A long, uneven protein surface poses a chemical problem: a binder must cover exposed hydrophobic side chains while also satisfying the charges and backbone groups between them. The target here was a metalloendopeptidase from Ditrysia, and its site combined a loop rich in isoleucine and aspartate with neighbouring strands and a helical patch. All structures were computed, and every effect on binding was judged from a predicted interface, with nothing measured.

Target sequence: MWVYLTLLLLSLSGLDLVPLSTKDIDISIPDDLDHNSIDGDGEDIDLSSLGPDAYGTPNNDSGDSLSTWSESSLMNPEEMGNYGQGDILMPPHHARNGMKDKTSRWPNGIIPYSIDGHFTQEQKDTIMRAIADYHRLTCLRFVPYNGQTDYISITSANTGCWSSVGRIGSRQEVNLQTPGCLSKKGTVLHEILHAVGFTHEQSRPERDDYVTINYNNVKPGSENNFKKSDSSYTSGYGVPYDYNSVMHYSEYAFSRNSKKTIEPKVGGVKLGQRDGLSRGDVRKVNAMCS

Starting binder: SSIAELEAELARVYAEFQALRAEYLADQAEVRRIFARYDEASEERPRSNGNYEYQLPDYSAEELALFQKVQAQYDELVRLRRQLQALIARIDQ

Predicted starting complex, target first:
Amino acid sequence: MWVYLTLLLLSLSGLDLVPLSTKDIDISIPDDLDHNSIDGDGEDIDLSSLGPDAYGTPNNDSGDSLSTWSESSLMNPEEMGNYGQGDILMPPHHARNGMKDKTSRWPNGIIPYSIDGHFTQEQKDTIMRAIADYHRLTCLRFVPYNGQTDYISITSANTGCWSSVGRIGSRQEVNLQTPGCLSKKGTVLHEILHAVGFTHEQSRPERDDYVTINYNNVKPGSENNFKKSDSSYTSGYGVPYDYNSVMHYSEYAFSRNSKKTIEPKVGGVKLGQRDGLSRGDVRKVNAMCS
Amino acid sequence: SSIAELEAELARVYAEFQALRAEYLADQAEVRRIFARYDEASEERPRSNGNYEYQLPDYSAEELALFQKVQAQYDELVRLRRQLQALIARIDQ
């Protein structure tokens, strides 16, 4: 039977049998980013905006720092940590696996998760409302962990608000120290969106057309938190720079003197909202996973 | 390996890839139908105070197993694609 199929596929153009050419090999995988990939490697997420400080292990200094945060604070709670850009923590061995400056998407937009932290019912409800927003607004589908090797574990260790970016190839934590990381649904959305595969909005290569960084107001040693992605970075998905992105820093991020570290170049906008996904956030996610 | 040996290996791996891709496509379509069914059901539950509350699905054991299977199928397809790309590059040299 397969012999007849082989003969039909090879065709009898005259008396010659033409072997299968390497040009005839179709290696496409549906949902492997059928949307236009600029570099042709479509499944990788560029992490070039992250410095070496983004690779490491959780620490209690970040947790102690967050413990001083309140709703009267000028900064967002995920800006209180000492991880890469405040809240990005990649495993220290990630670069050894040939994944330096790269991470992966979640296939089909399906993200297995478990809630493993110690949360009050109100805090669990905040997490579940954040997950529900992704289902309602986007093509992402968060499904309960069922033995997958790769999944998000939502934890509550006293190590701050943090996440890895994208799918790291194992169990990965999204840490939400209580109560600060649960104070607003937008902070939960923000950390989960890192795990989905997004970095900060002001890391976009074109950001200097939209915001000014006041380096004189930045804590010494935190200047690298404002690093831009390389010009080949394409995580904007054709969506314009979005001042209202849940992934945008507050105007006071990493301030040493309570003065603004980052300001918009247009009037009438505010930076650093944590109320919910913006229209731009939704468009970017739907471009990734649809 | 000779060109003939490489071409035989390419054909074998490609057949495996095609068979798995066909299975993956069918399972992926079923996953999309499952999500669409739950999405439609959740939109029919408005709250009396004028707000809508999206209810997260309570997936069955069979549905959870399918989500896990589709992820594993995708990962294996990526692995096979890397093998195919390497074989193609060697044959084209």

The binder had 93 residues, with its interface spread over two helices and the loop between them. Each round changed the baseline, meaning the best design up to that point. Changed positions always belong to the binder.

## Round 1

The changes were Y to R at position 24, L to F at position 56 and D to P at position 75. The modelled interface deteriorated sharply.

In the first helix, binder Y24 had rested against target P30 and hydrogen bonded to its backbone and to target N108. Arginine kept only the backbone bond. Binder F56 covered the same target patch as leucine had: M128, I131, A132 and H135. Proline removed the binder's salt bridge to target R167 and, lacking an amide hydrogen, may have distorted the second helix.

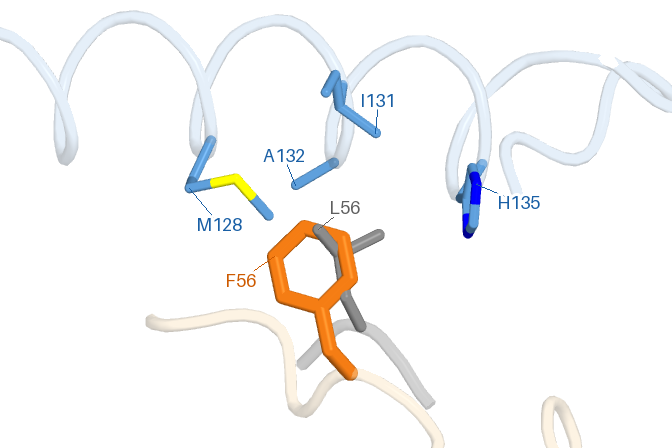
L to F at binder position 56 beside target M128, I131, A132 and H135, with the old side chain gray, the new one orange and target residues blue. Each close-up shows one of several predicted models, with close polar atoms joined by dashes; only those that persist from model to model count as bonds in the text.

## Round 2

This round changed D to Q at position 39, L to W at position 56 and A to Y at position 65. The predicted effect was neutral, and the baseline stayed.

Binder Q39 gave up the salt bridge to target R141, W56 occupied the same helical patch as leucine, and Y65 only grazed target N146, as alanine had. Unless opposing effects cancelled, that salt bridge was dispensable and the patch could accept a large ring.

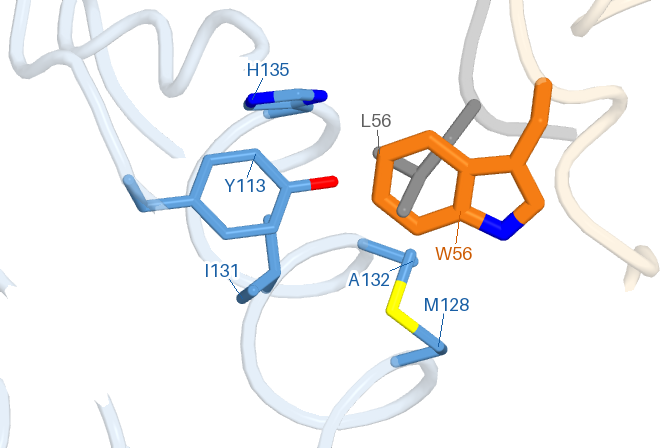
L to W at binder position 56, with target Y113, M128, I131, A132 and H135.

## Round 3

Q to M at position 28, L to Y at position 64 and I to L at position 88 had a strongly negative predicted effect.

Methionine touched target N108 and I110 but lost glutamine's hydrogen bond to N108. The other two side chains kept their target partners, P144 and N146 for binder Y64, and T22 and I25 for binder L88. Binder Y24 also lost its hold on target P30, so disruption around P30 and N108 was a plausible cost.

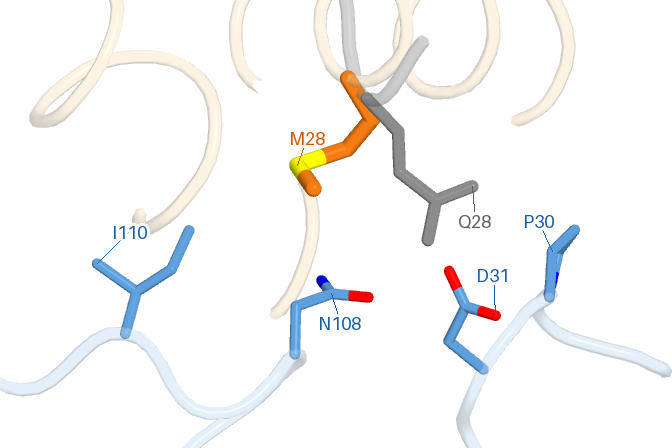
Q to M at binder position 28, with target P30, D31, N108 and I110.

## Round 4

With Y to R at position 59 and D to G at position 92, the modelled interface deteriorated greatly.

Binder Y59 had lain against target V143 and P144, a nonpolar surface suited to a ring, whereas arginine made only glancing contact. Glycine lost the hydrogen bond to target T22, and binder L56 came away from target I131 and A132. Two distant parts of the interface loosened together, so neither change could be blamed alone.

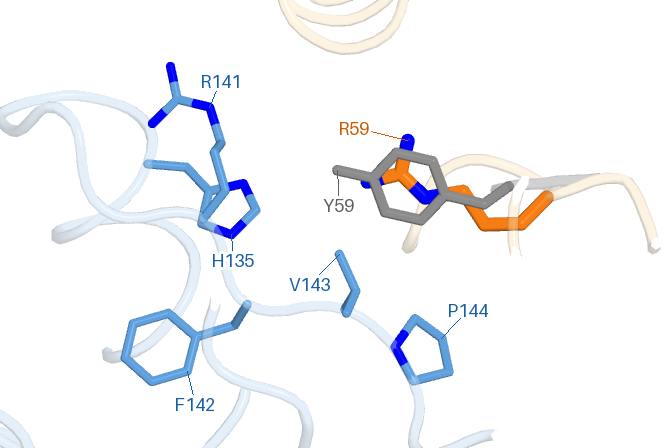
Y to R at binder position 59, with target H135 and R141 through P144.

## Round 5

The changes were F to Y at position 67, Q to F at position 68 and I to K at position 91. Their predicted effect was severely negative.

The binder could no longer be placed reliably, leaving no new contacts to interpret. In the baseline, these positions had touched target V143, Q148 and T22, respectively. An added hydroxyl, ring or charge might each have fitted poorly.

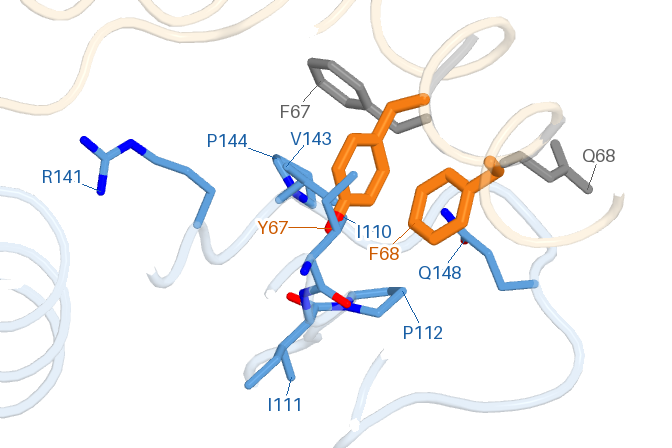
F to Y at binder position 67 and Q to F at position 68, laid onto the earlier design's pose, with target I110, P112, V143, P144 and Q148.

## Round 6

R to M at position 21, Y to I at position 59 and D to W at position 75 made the modelled interface deteriorate drastically.

Again the binding arrangement was uncertain. Binder R21 had formed a salt bridge with target D26 and hydrogen bonds to the backbone of target D26 and S28, which methionine's side chain could not reproduce. Losing the ring at position 59 or adding one at 75 could also have contributed.

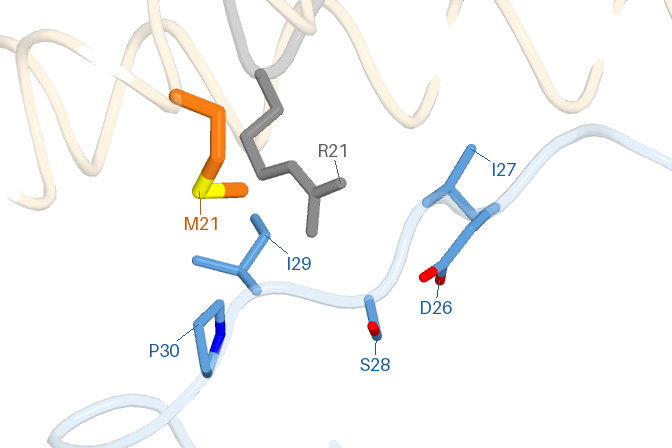
R to M at binder position 21, with target D26 through P30.

## Round 7

Next came Y to P at position 24, R to K at position 32 and Y to K at position 74. The predicted effect was strongly negative.

The binder settled differently on the target. Proline lost all of tyrosine's contacts and probably strained the first helix. Binder Y74 had touched target I29, D32 and P107, while lysine lay against target L33, H35 and P107. A new salt bridge from binder K32 to target D32 evidently did not compensate.

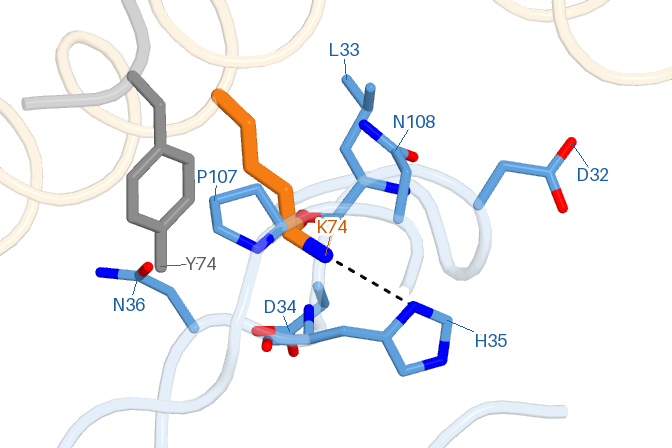
Y to K at binder position 74, with target D32, L33, H35 and P107.

## Round 8

After F to W at position 35, Q to H at position 68 and I to Y at position 91, the modelled interface deteriorated badly.

Binder F35 had sat against target I110, R141 and V143. In a displaced complex, tryptophan instead met target L33, R96 and N97. Binder H68 had no persistent partner, and Y91 touched target W2 in place of T22. These new contacts probably reflected the whole binder's movement more than any local preference.

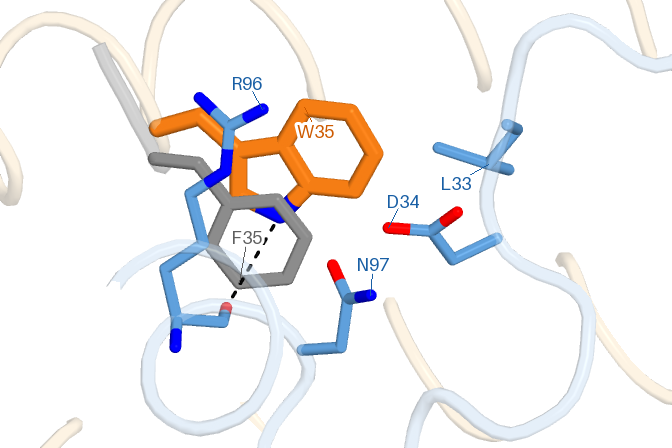
F to W at binder position 35, with the old binder laid onto the new pose beside target L33, D34, R96 and N97.

## Round 9

This round combined Y to M at position 24, L to Q at position 64 and Q to Y at position 68. The predicted effect was negative.

Methionine still touched target P30 but lost tyrosine's hydrogen bonds, suggesting that hydrophobic contact alone was insufficient there. Binder Q64 traded contact with target P144 for a hydrogen bond to target N146, and binder Y68 stayed against target Q148.

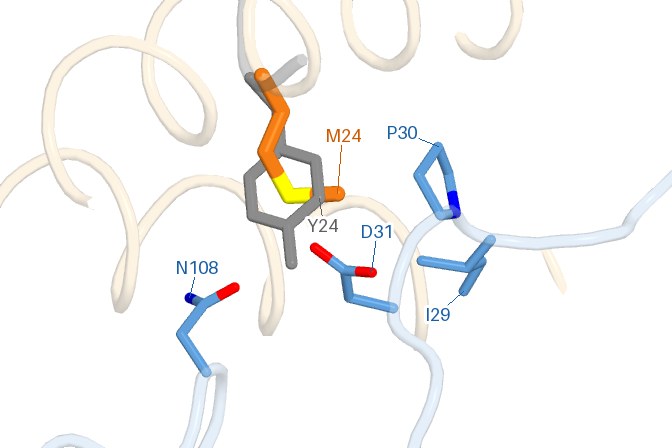
Y to M at binder position 24, with target I29, P30, D31 and N108.

## Round 10

The changes were R to A at position 21, F to L at position 67 and Q to Y at position 68. The modelled interface deteriorated by a wide margin.

Alanine kept contact with target P30 but none of arginine's polar bonds. The binder shifted, with L67 only brushing target V143 and binder F35 and Y59 leaving it. Binder Y68 gained a hydrogen bond to the backbone of target P144, apparently a poor exchange.

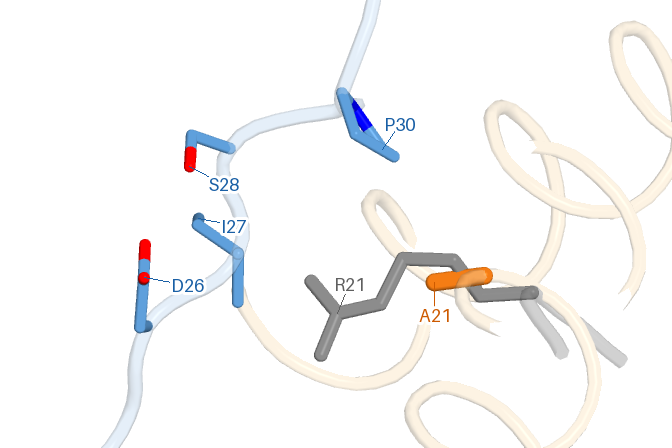
R to A at binder position 21, with target D26, I27, S28 and P30.

## Round 11

Q to Y at position 28, F to W at position 35 and V to N at position 78 had a negative predicted effect.

Binder Y28 touched target N108 without the former hydrogen bond. Binder W35 remained against target I110 and R141 but lost V143, while position 78 still only skimmed target I29. Binder contacts with target I29 and P30 also thinned, perhaps because the larger rings altered how the first helix sat.

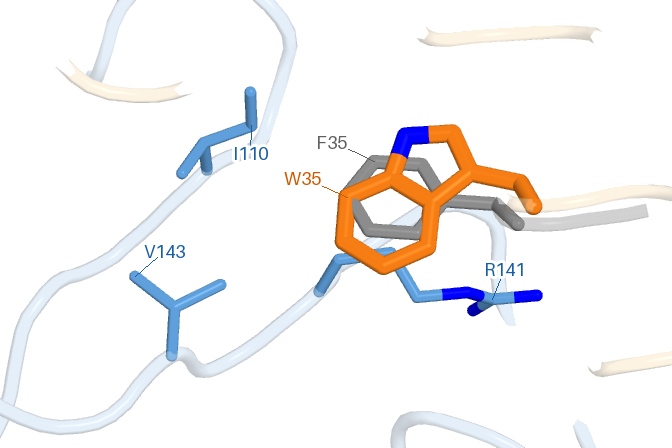
F to W at binder position 35, with target I110, R141 and V143.

## Round 12

The changes were Q to R at position 28, L to N at position 64 and Q to A at position 68. The modelled interface improved, and this design became the baseline.

Arginine preserved the hydrogen bond to target N108, which methionine and tyrosine had lost, and reached target D31. Its positive charge plausibly suited this acidic loop. Binder N64 and A68 stayed against target N146 and Q148, respectively, and binder Q71 gained a hydrogen bond to the backbone of target D150. Smaller side chains may have let the second helix settle, although no change was tested alone.

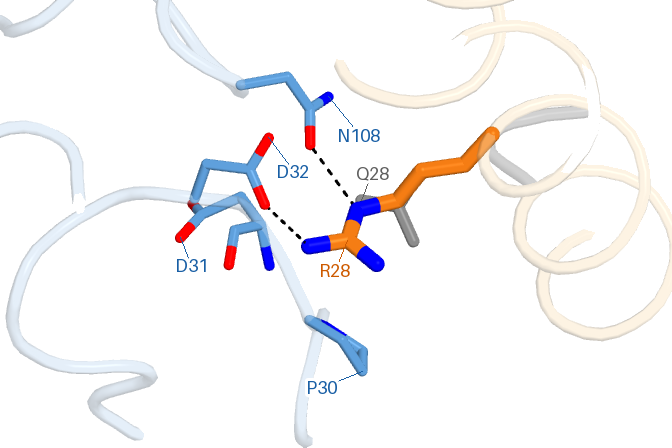
Q to R at binder position 28, with target P30, D31, D32 and N108.

## Round 13

E to V at position 5 and Q to N at position 85 left the modelled interface essentially unchanged, and neither was kept.

Position 5 had no lasting target contact in either form. The shorter binder N85 nearly lost touch with target I27, and binder R28 left target D31, suggesting that neither contact mattered much.

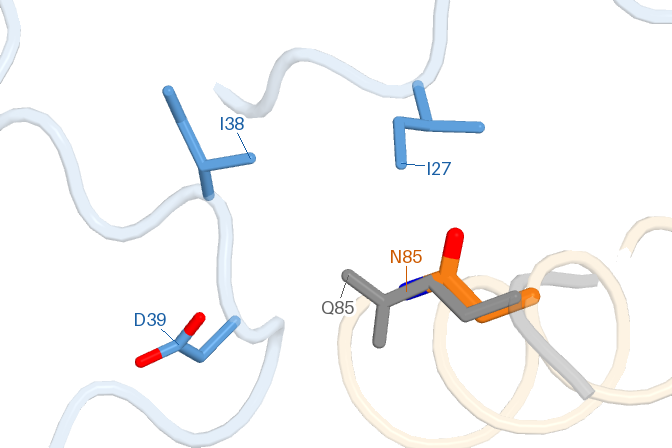
Q to N at binder position 85, with target I27, I38 and D39.

## Round 14

For P to M at position 46 and D to N at position 75, the predicted effect was positive. Both were carried forward.

Binder D75 had paired with target R167 but also sat near the like charge of target D150. Asparagine gave up the salt bridge, removed that repulsion and hydrogen bonded to target T149. Binder Q71 added a bond to the backbone of target T149. A neutral amide of similar size probably suited this spot, where proline and tryptophan had appeared only in poorer designs. Position 46 made no steady contact, but replacing proline could have helped the binder's fold.

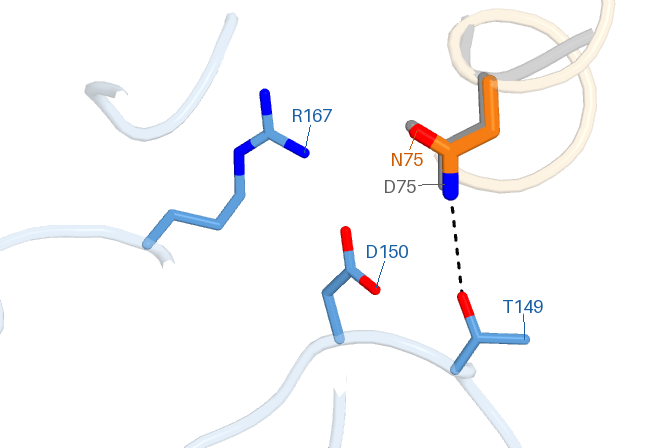
D to N at binder position 75, with target T149, D150 and R167.

## Round 15

With A to W at position 19, N to F at position 64 and Q to K at position 71, the modelled interface deteriorated steeply, and the baseline stayed.

No dependable placement emerged. In the baseline, position 19 had no regular target partner, binder N64 lay against target P144 and N146, and binder Q71 bonded to the backbone of target T149 and D150. Lysine may have failed to replace that amide, or the added rings may have fitted poorly.

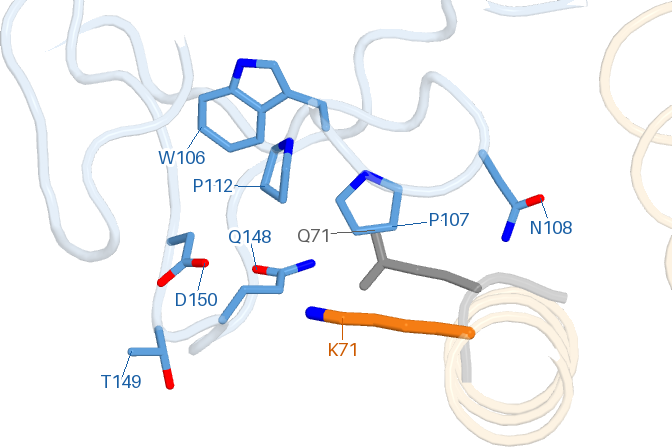
Q to K at binder position 71, with target W106, P107 and Q148 through D150.

## What the target favored

The best design came from round 14 and was predicted to improve on the start, with a confidently modelled interface. It carried the new residues R28, M46, N64, A68 and N75.

Final binder: SSIAELEAELARVYAEFQALRAEYLADRAEVRRIFARYDEASEERMRSNGNYEYQLPDYSAEENALFAKVQAQYNELVRLRRQLQALIARIDQ

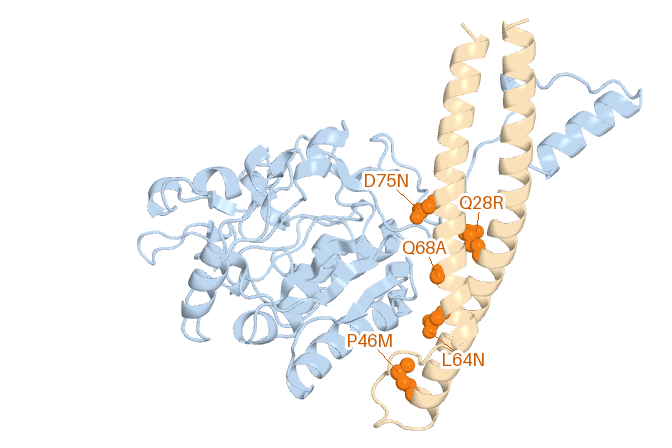
The whole final complex, with the target pale blue, the binder pale orange and side chains that differ from the start as orange spheres.

The predictions favored a continuous hydrophobic surface along target I25, I27 and I29, supplied by binder residues including L10, Y14, F17, L77, L84 and I88. They also favored keeping binder F35 and F67 against target V143, Y59 against target P144, and a large hydrophobic residue at position 56 against the target's helical patch.

Around the acidic loop, the preferred binder side chains combined surface contact with polar bonds. R21 and R28 paired with target D26 and D32 in the final model, Y24 linked target P30 and N108, and Y74 lay between target I29 and P107. Along target N146 to D150, the predictions favored small or neutral polar binder residues: N64, A68, Q71 and N75.

Since changes always came in groups, the warnings are inferences. The predictions argued against proline at binder positions 24 and 75, aromatic rings at 28, 64 and 68, tryptophan at 35, and removing the hydrogen bonding side chains at 21, 24 and 28.